Q: A tryptophan on one strand of the target, a Cryptosporangium anti-anti-sigma factor, marks the site for this nanobody.

Target: MDDVSAAAVTGPVQWVRSDQLLLVWVRGAVDPAQADLLEQVVEVAAPDDRIVLDLTAVTFFGSAGLKFLATLGRRVDRPVVISGLPDFVRTVLVRTGMHALVSLPTR

Starting nanobody: EVQLVESGGGLVQPGGSLRLSCAASGGTASIDIRGWFRQAPGKEREFVAAIDVDDGNKAYADSVKGRFTISADNSKNTAYLQMNSLKPEDTAVYYCAKIEYDSRWDWGQGTLVTVSS

Computed backbone of the complex, before any changes:
């Protein structure tokens, strides 16, 4: 399910990329079961992309999520913008120091 | 505080065109990404199009590629969605949205587009 418009209505990891703008939505549990889908996002990302990552609908965020953010952050020159962030995910990112690698929303 | 006001919705026949506008009030940050989303009755809100205002890069959902065009006019702090070749499946409430650096999507109130013969 790598088709952008179909992924927007189905599937736990959806993304749209055109030009140098990559929008990503992640839903549900971010765990090893999602690793292949997250790797697809890392593979399509290019160094000069603006990446917007929406985690609003995430219900669990473990080490697979942390690895994804770290890998993605290293891939791109501009900070990954996180545009939706549940409180529990924010807590995990702050406790692990990942907030230094991405741009977190202030609200 | 960013406020977004959509306009341009209405009733149109299949094959027709509409142009939606989204005026923003509030300052421009170092990141300014505008988007359009839509929600049909009984369905989840879905992505339609986005533009990074700073560099003009655009993204479209596959369902609207080739038919819809997003654009922005920085001098008017306004984003536009030109919708051509409209289909009944495009019927929805259309929401404009905006991201600034360190901000979540801010949403407008929505404008209804009905495509019906």
């Amino acid at each position: 399910m790598d088709d952008v418009s179909a992924a927007a209505v189905t599937g736990p990891v959806q993304w749209v990329r055109s030009d140098q703008l990559l929008l990503v939505w992640v839903r549900g549990a971010v765990d090893p079961a999602q690793a292949d889908l997250l790797e697809q996002v890392v593979e399509v990302a290019a160094p000069d992309d603006r990446i917007v990552l929406d985690l609003t609908a995430v219900t669990f965020f473990g080490s697979a999520g942390l690895k994804f953010l770290a890998t993605l952050g290293r891939r791109v020159d501009r900070p990954v913008v996180i545009s939706g962030l549940p409180d529990f995910v924010r807590t995990v990112l702050v406790r692990t120091g990942m907030h230094a690698l991405v741009s977190l929303p202030t609200r | 505080e960013v406020q977004l006001v959509e306009s341009g919705g209405g009733l149109v026949q299949p094959g027709g065109s509409l142009r939606l506008s989204c005026a923003a009030s509030g300052g421009t940050a170092s990141i300014d990404i505008r988007g359009w989303f839509r929600q049909a009755p009984g369905k989840e809100r879905e992505f339609v199009a986005a533009i990074d205002v700073d560099d003009g890069n655009k993204a479209y959902a596959d369902s609207v590629k080739g038919r819809f065009t997003i654009s922005a006019d920085n001098s008017k702090n306004t984003a536009y969605l030109q919708m051509n070749s409209l289909k009944p499946e495009d019927t929805a409430v259309y929401y404009c949205a905006k991201i600034e650096y360190d901000s979540r999507w801010d949403w407008g109130q929505g404008t209804l587009v009905t495509v019906s013969s």

How do they meet?

A: Nothing here is measured in a lab; structures and effects alike are computed predictions. Numbering runs sequentially along each chain, without an antibody scheme. That tryptophan, Trp25, lies against the binder's framework residues Phe37 and Phe47. CDR1 rests on target Arg50, CDR2 reaches target Asp19, Gln20 and Arg78, and CDR3 follows the target's C-terminal tail.

Q: With that as the incumbent, tell me if I33Y compromises binding.

A: Yes, predicted binding is severely compromised. Ile33 in CDR1 leans on target Arg50, and with tyrosine no reliable pose emerges. The ring may be too large.

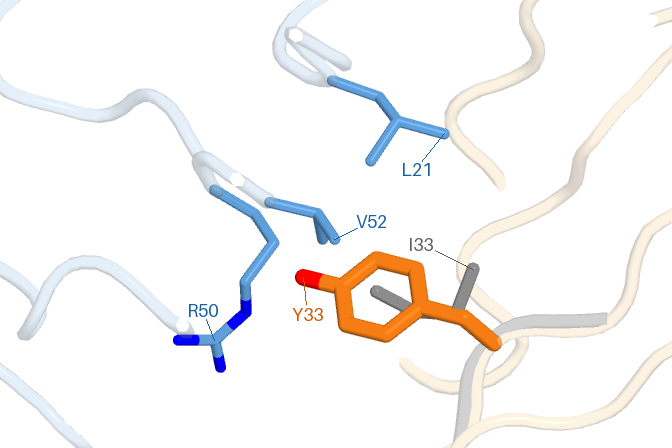
I33Y overlaid on the earlier pose, with the old side chain gray, the new one orange, and target Leu21, Arg50 and Val52 blue. Dashes in these pictures mark polar contacts in a single prediction; the discussion ignores those that don't recur across predictions.

Q: Is the interaction likely to be reinforced by K58H/D102M?

A: No, it is predicted to be badly undermined. Binder Lys58 makes a backbone hydrogen bond with target Asp19, and binder Asp102 bonds to target Ser103 and Thr106. The variant cannot be placed confidently, and neither edit can be blamed alone.

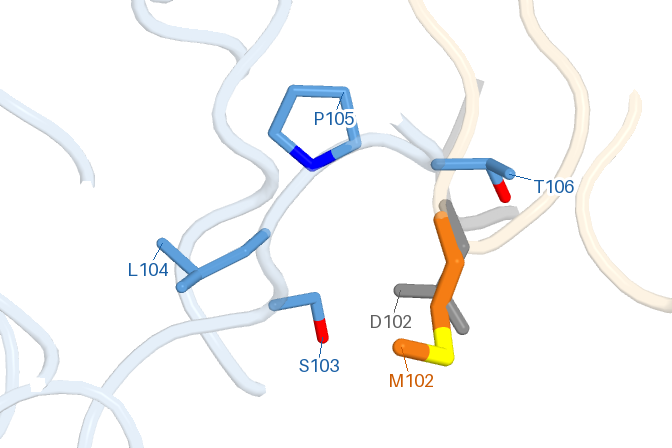
D102M beside target Ser103 through Thr106.

Q: Tell me plainly whether I99V helps or harms binding.

A: It helps predicted binding, and this variant becomes the incumbent. Val99 in CDR3 touches target Ser83, as isoleucine does. Binder Trp105 gains contact with target Val52 and a backbone hydrogen bond with Ser83, and binder Tyr101 reaches target Pro79, though binder Asp106 loses its salt bridge to target Arg107. One carbon less may let the loop settle closer.

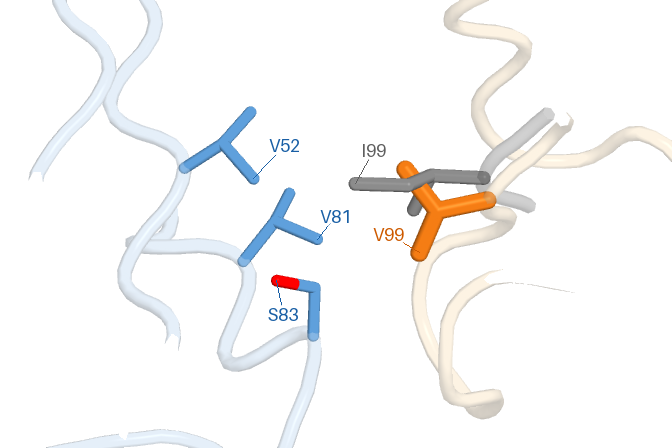
I99V with target Val52, Val81 and Ser83.

Q: Suppose D52V/R104W goes in. What happens to binding?

A: Predicted binding drops sharply, with no dependable pose. In the incumbent, Asp52 of CDR2 forms salt bridges with target Arg50 and Arg78, while Arg104 of CDR3 only grazes the target. Losing the acid is a plausible cause, but the pair does not isolate it.

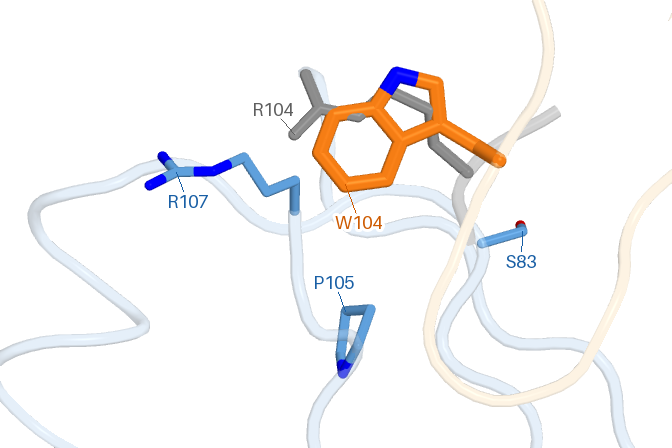
R104W overlaid on the earlier pose, near target Ser83, Pro105 and Arg107.

Q: Would the D52E/A59Y variant be preferred over the incumbent?

A: No, the incumbent is expected to bind far better. Binder Glu52 keeps both salt bridges, and Tyr59 adds target Asp19 and Gln20 to alanine's contact with Leu21. But the pose shifts. Despite new contacts around target Ser18, binder Ile31, Glu44 and Phe47 lose target Arg50, Arg27 and Trp25, respectively. The added bulk may displace the nanobody.

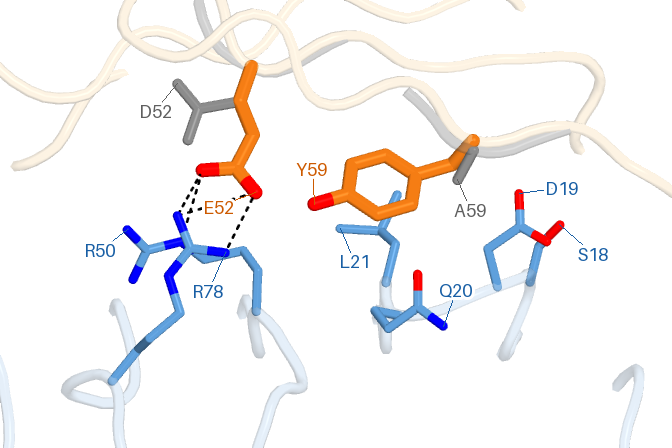
D52E/A59Y with the old binder overlaid on the new pose, near target Ser18 through Leu21, Arg50 and Arg78.

Q: Comment on whether D52F favours or disfavours binding.

A: It strongly disfavours modelled binding. Phenylalanine cannot replace aspartate's salt bridges to the two target arginines, and no convincing complex forms.

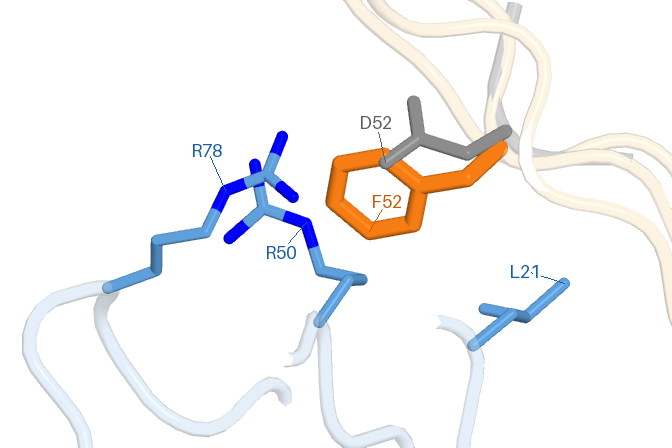
D52F overlaid on the earlier pose, near target Leu21, Arg50 and Arg78.

Q: Does D52Y compromise binding?

A: Yes, heavily, by prediction. The pose is again uncertain, suggesting that a hydroxyl on the ring is no substitute for a compact negative charge.

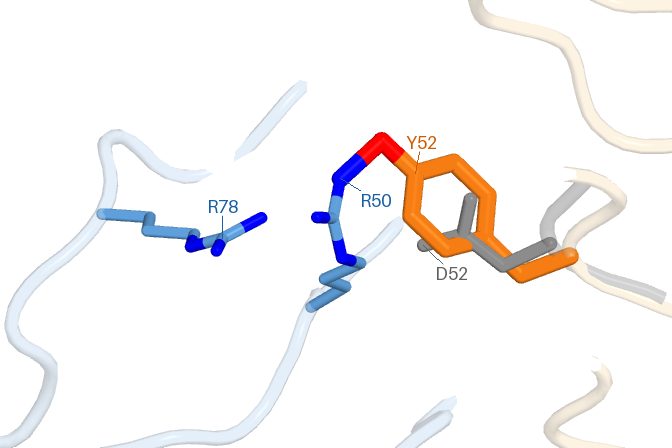
D52Y with target Arg50 and Arg78.

Q: Is D102R likely to reinforce the interaction?

A: Yes, it is predicted to, and it joins I99V in the incumbent. Binder Arg102 keeps aspartate's packing and backbone pairing with target Thr106, and makes a backbone hydrogen bond to target Ser103. Binder Arg104 now meets target Pro105, while binder Tyr101 leaves target Pro79. The bonds run through the backbone, so they do not explain the preference for arginine.

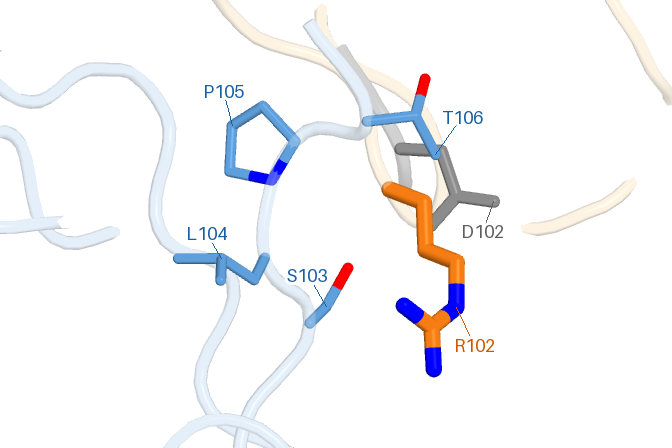
D102R beside target Ser103 through Thr106.

Q: Does I31D help or harm?

A: It greatly harms predicted binding. Ile31 in CDR1 lies against target Arg50 and Val81, whereas aspartate offers only a backbone hydrogen bond to Arg50. Other contacts with target Leu23 and Val52 also go. Despite the nearby arginine, this spot seems to need hydrophobic packing.

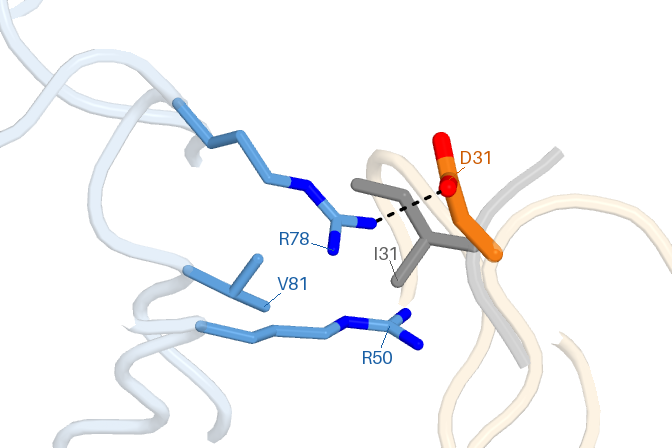
I31D with target Arg50, Arg78 and Val81.

Q: What happens to binding if N57Y is introduced?

A: Computed binding falls steeply. Asn57 in CDR2 nestles against target Asp19 and Gln20, and tyrosine leaves no trustworthy pose. That turn probably has little room for a ring.

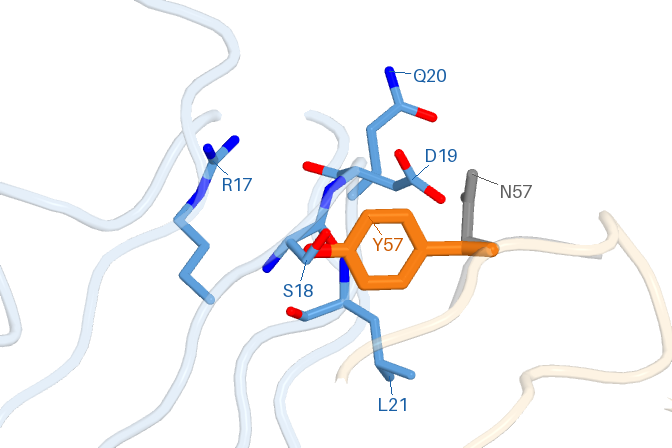
N57Y overlaid on the earlier pose, beside target Arg17 through Leu21.

Q: Would A50V/I51L be preferred over the incumbent?

A: No, the incumbent is predicted to bind better. Binder Val50 adds target Leu21 to alanine's contact with Leu23, but binder Trp105 loses Leu23. Binder residue 51 only brushes Leu21 either way. Crowding is possible, though neither edit is isolated.

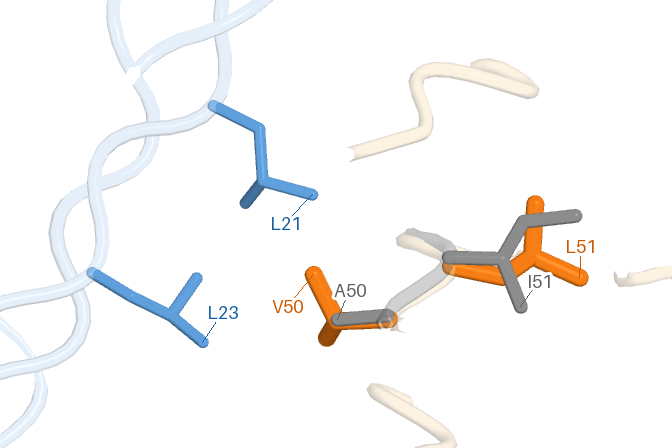
A50V/I51L with target Leu21 and Leu23.

Q: Comment on whether I33V/N57S favours or disfavours binding.

A: It favours predicted binding, and both edits enter the incumbent. Binder Val33 keeps isoleucine's contacts with target Arg50 and Val52. Binder Ser57 stays against target Asp19 and Gln20, adding hydrogen bonds to Gln20's backbone and side chain. Binder Asp52 and Val99 gain packing with target Arg50 and Val52, respectively, while binder Ala50 and Trp105 leave target Leu23. The new bonds may matter, but the credit belongs to the pair.

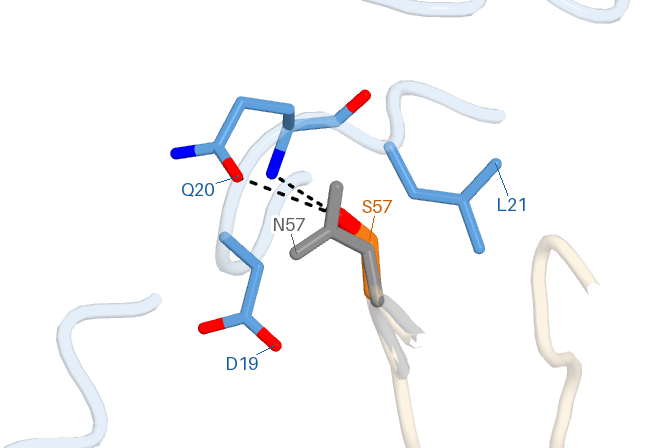
N57S with target Asp19, Gln20 and Leu21.

Q: Tell me if Y101P compromises binding.

A: Yes, expected binding is far weaker. Tyr101 in CDR3 rests on target Ser103, while proline merely skims the tail. Binder Val33 and Asp52 also lose packing, so proline may distort the loop enough to unsettle its neighbours.

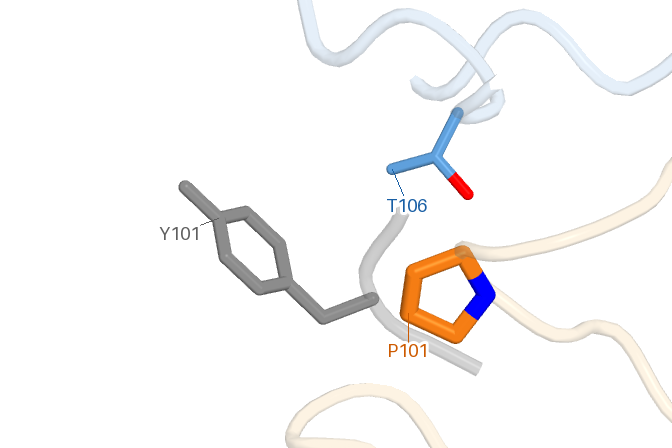
Y101P near target Thr106, with the old binder overlaid on the new pose.

Q: Is the interaction likely to be reinforced by R102G/R104P?

A: No, the prediction is that it weakens. Binder Gly102 keeps the backbone bonds but loses arginine's packing against target Thr106. Binder Pro104 touches target Pro105 and Arg107 but gives up the hydrogen bond to Arg107's backbone. Those losses may outweigh the return of binder Asp106's salt bridge.

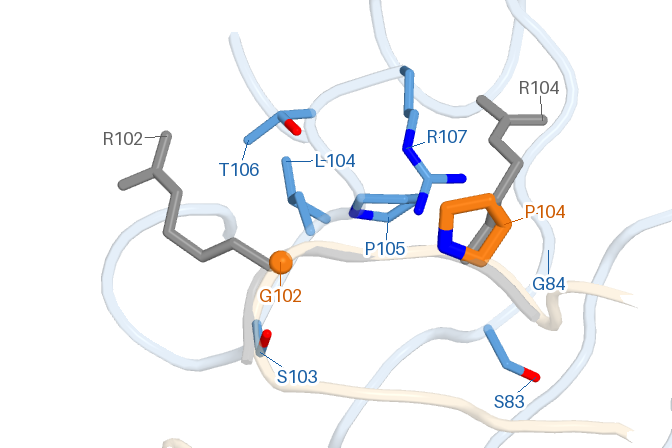
R102G/R104P with target Ser83, Gly84 and Ser103 through Arg107.

Q: Plainly, does R104N help or harm?

A: It harms modelled binding, and the contacts do not clearly say why. Binder Asn104 removes a positive charge near target Arg90, keeps contact with target Pro105, and bonds to the backbone of target Gly84 and Arg107. Binder Asp106 regains its salt bridge too. The visible loss is binder Val33's contact with target Val52.

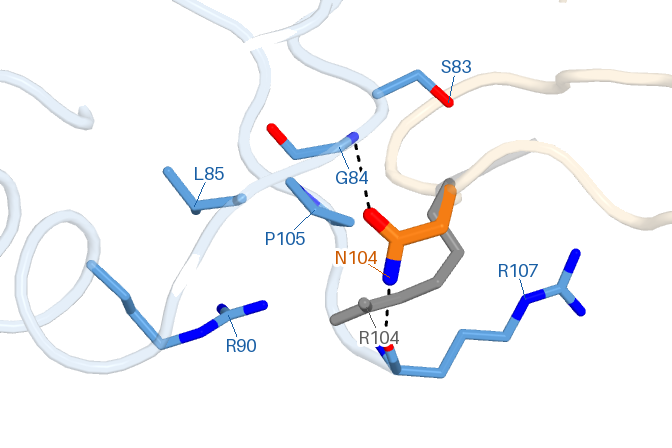
R104N with target Gly84, Arg90, Pro105 and Arg107.

Q: Suppose S57I is introduced. What happens?

A: Predicted binding decreases greatly, and the pose becomes unreliable. Isoleucine lacks serine's hydroxyl for bonding to target Gln20 and, like tyrosine, probably crowds the turn.

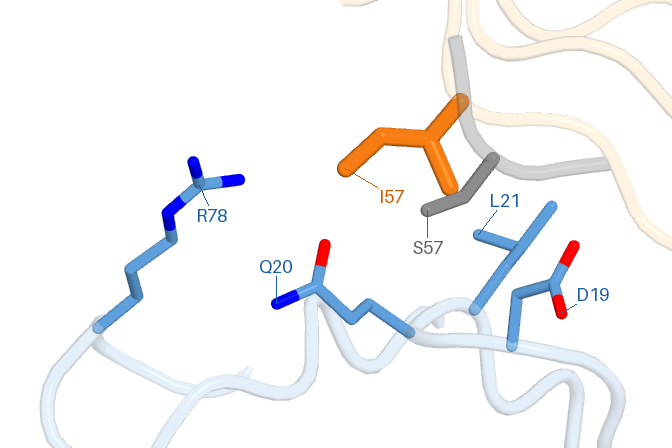
S57I with target Asp19, Gln20, Leu21 and Arg78.

Q: Would V33L/D52R engage the target better than the incumbent?

A: No, it is expected to bind far worse, with no credible pose. Arginine puts a positive charge where aspartate pairs with target Arg50 and Arg78, and leucine adds bulk where valine meets target Arg50 and Val52. Repulsion seems likely, though either edit could contribute.

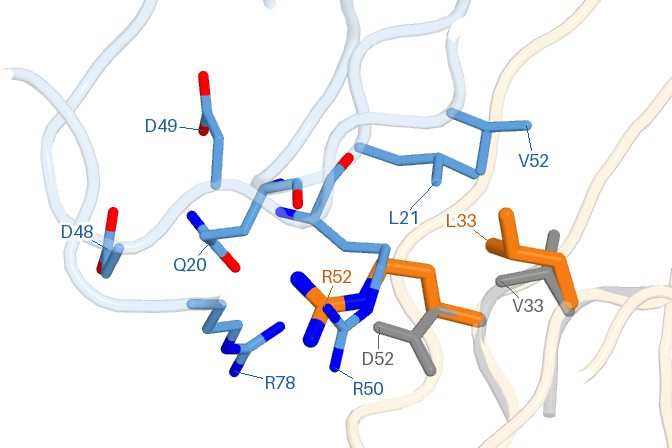
V33L/D52R overlaid on the earlier pose, near target Arg50, Val52 and Arg78.

Q: Does V33W favour or disfavour binding?

A: It strongly disfavours predicted binding. Valine fits against target Arg50 and Val52, but the tryptophan variant cannot be placed reliably. As with tyrosine here, size is the likely obstacle.

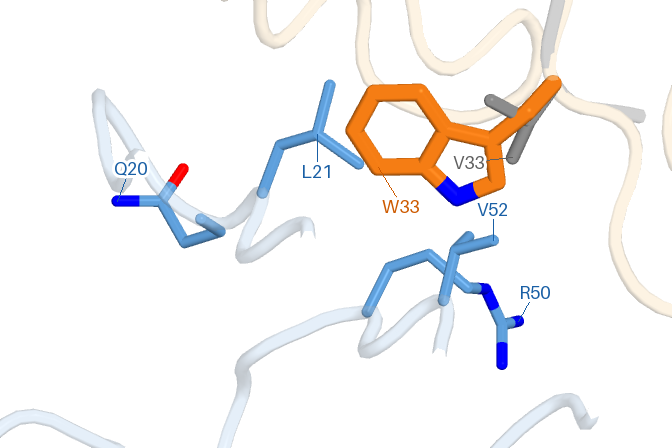
V33W overlaid on the earlier pose, near target Leu21, Arg50 and Val52.

Q: Which design comes out best overall?

A: The one carrying I33V/N57S/I99V/D102R. It is predicted to bind far better than the start, with a confidently modelled interface.

Its sequence: EVQLVESGGGLVQPGGSLRLSCAASGGTASIDVRGWFRQAPGKEREFVAAIDVDDGSKAYADSVKGRFTISADNSKNTAYLQMNSLKPEDTAVYYCAKVEYRSRWDWGQGTLVTVSS

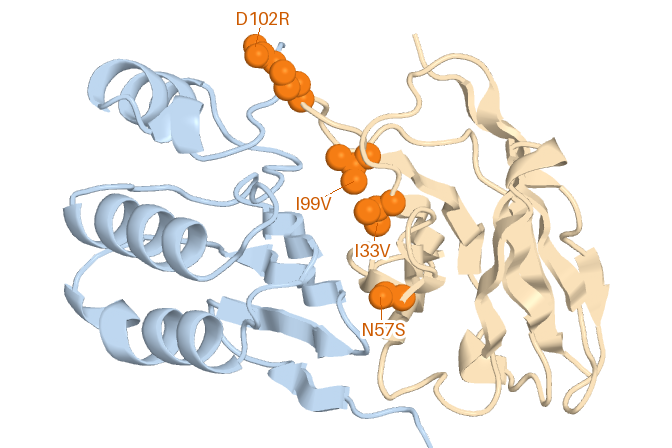
The whole final complex, with the target pale blue, the binder pale orange and the side chains changed by I33V/N57S/I99V/D102R as orange spheres.

Q: What does this target want from a binder?

A: The predictions favour acids facing target Arg50 and Arg78: binder Asp52 pairs with both, and Asp55 with Arg78. Beside them, they favour modest aliphatic side chains, binder Ile31, Val33 and Val99, covering target Arg50, Val52, Val81 and Ser83. A small polar residue at binder position 57 suits the turn at target Gln20.

Along the target's tail, they favour CDR3's Tyr101, Arg102 and Arg104, with binder Trp105 pairing its backbone with target Ser83. Framework Phe37 and Phe47 cover target Trp25, and Glu44 pairs with target Arg27, though no variant tests those positions.

The predictions argue against aromatic rings at binder positions 33, 52 and 57, aspartate at 31, isoleucine at 57, proline at 101 and asparagine at 104. Extra local contacts are not enough when others slip elsewhere.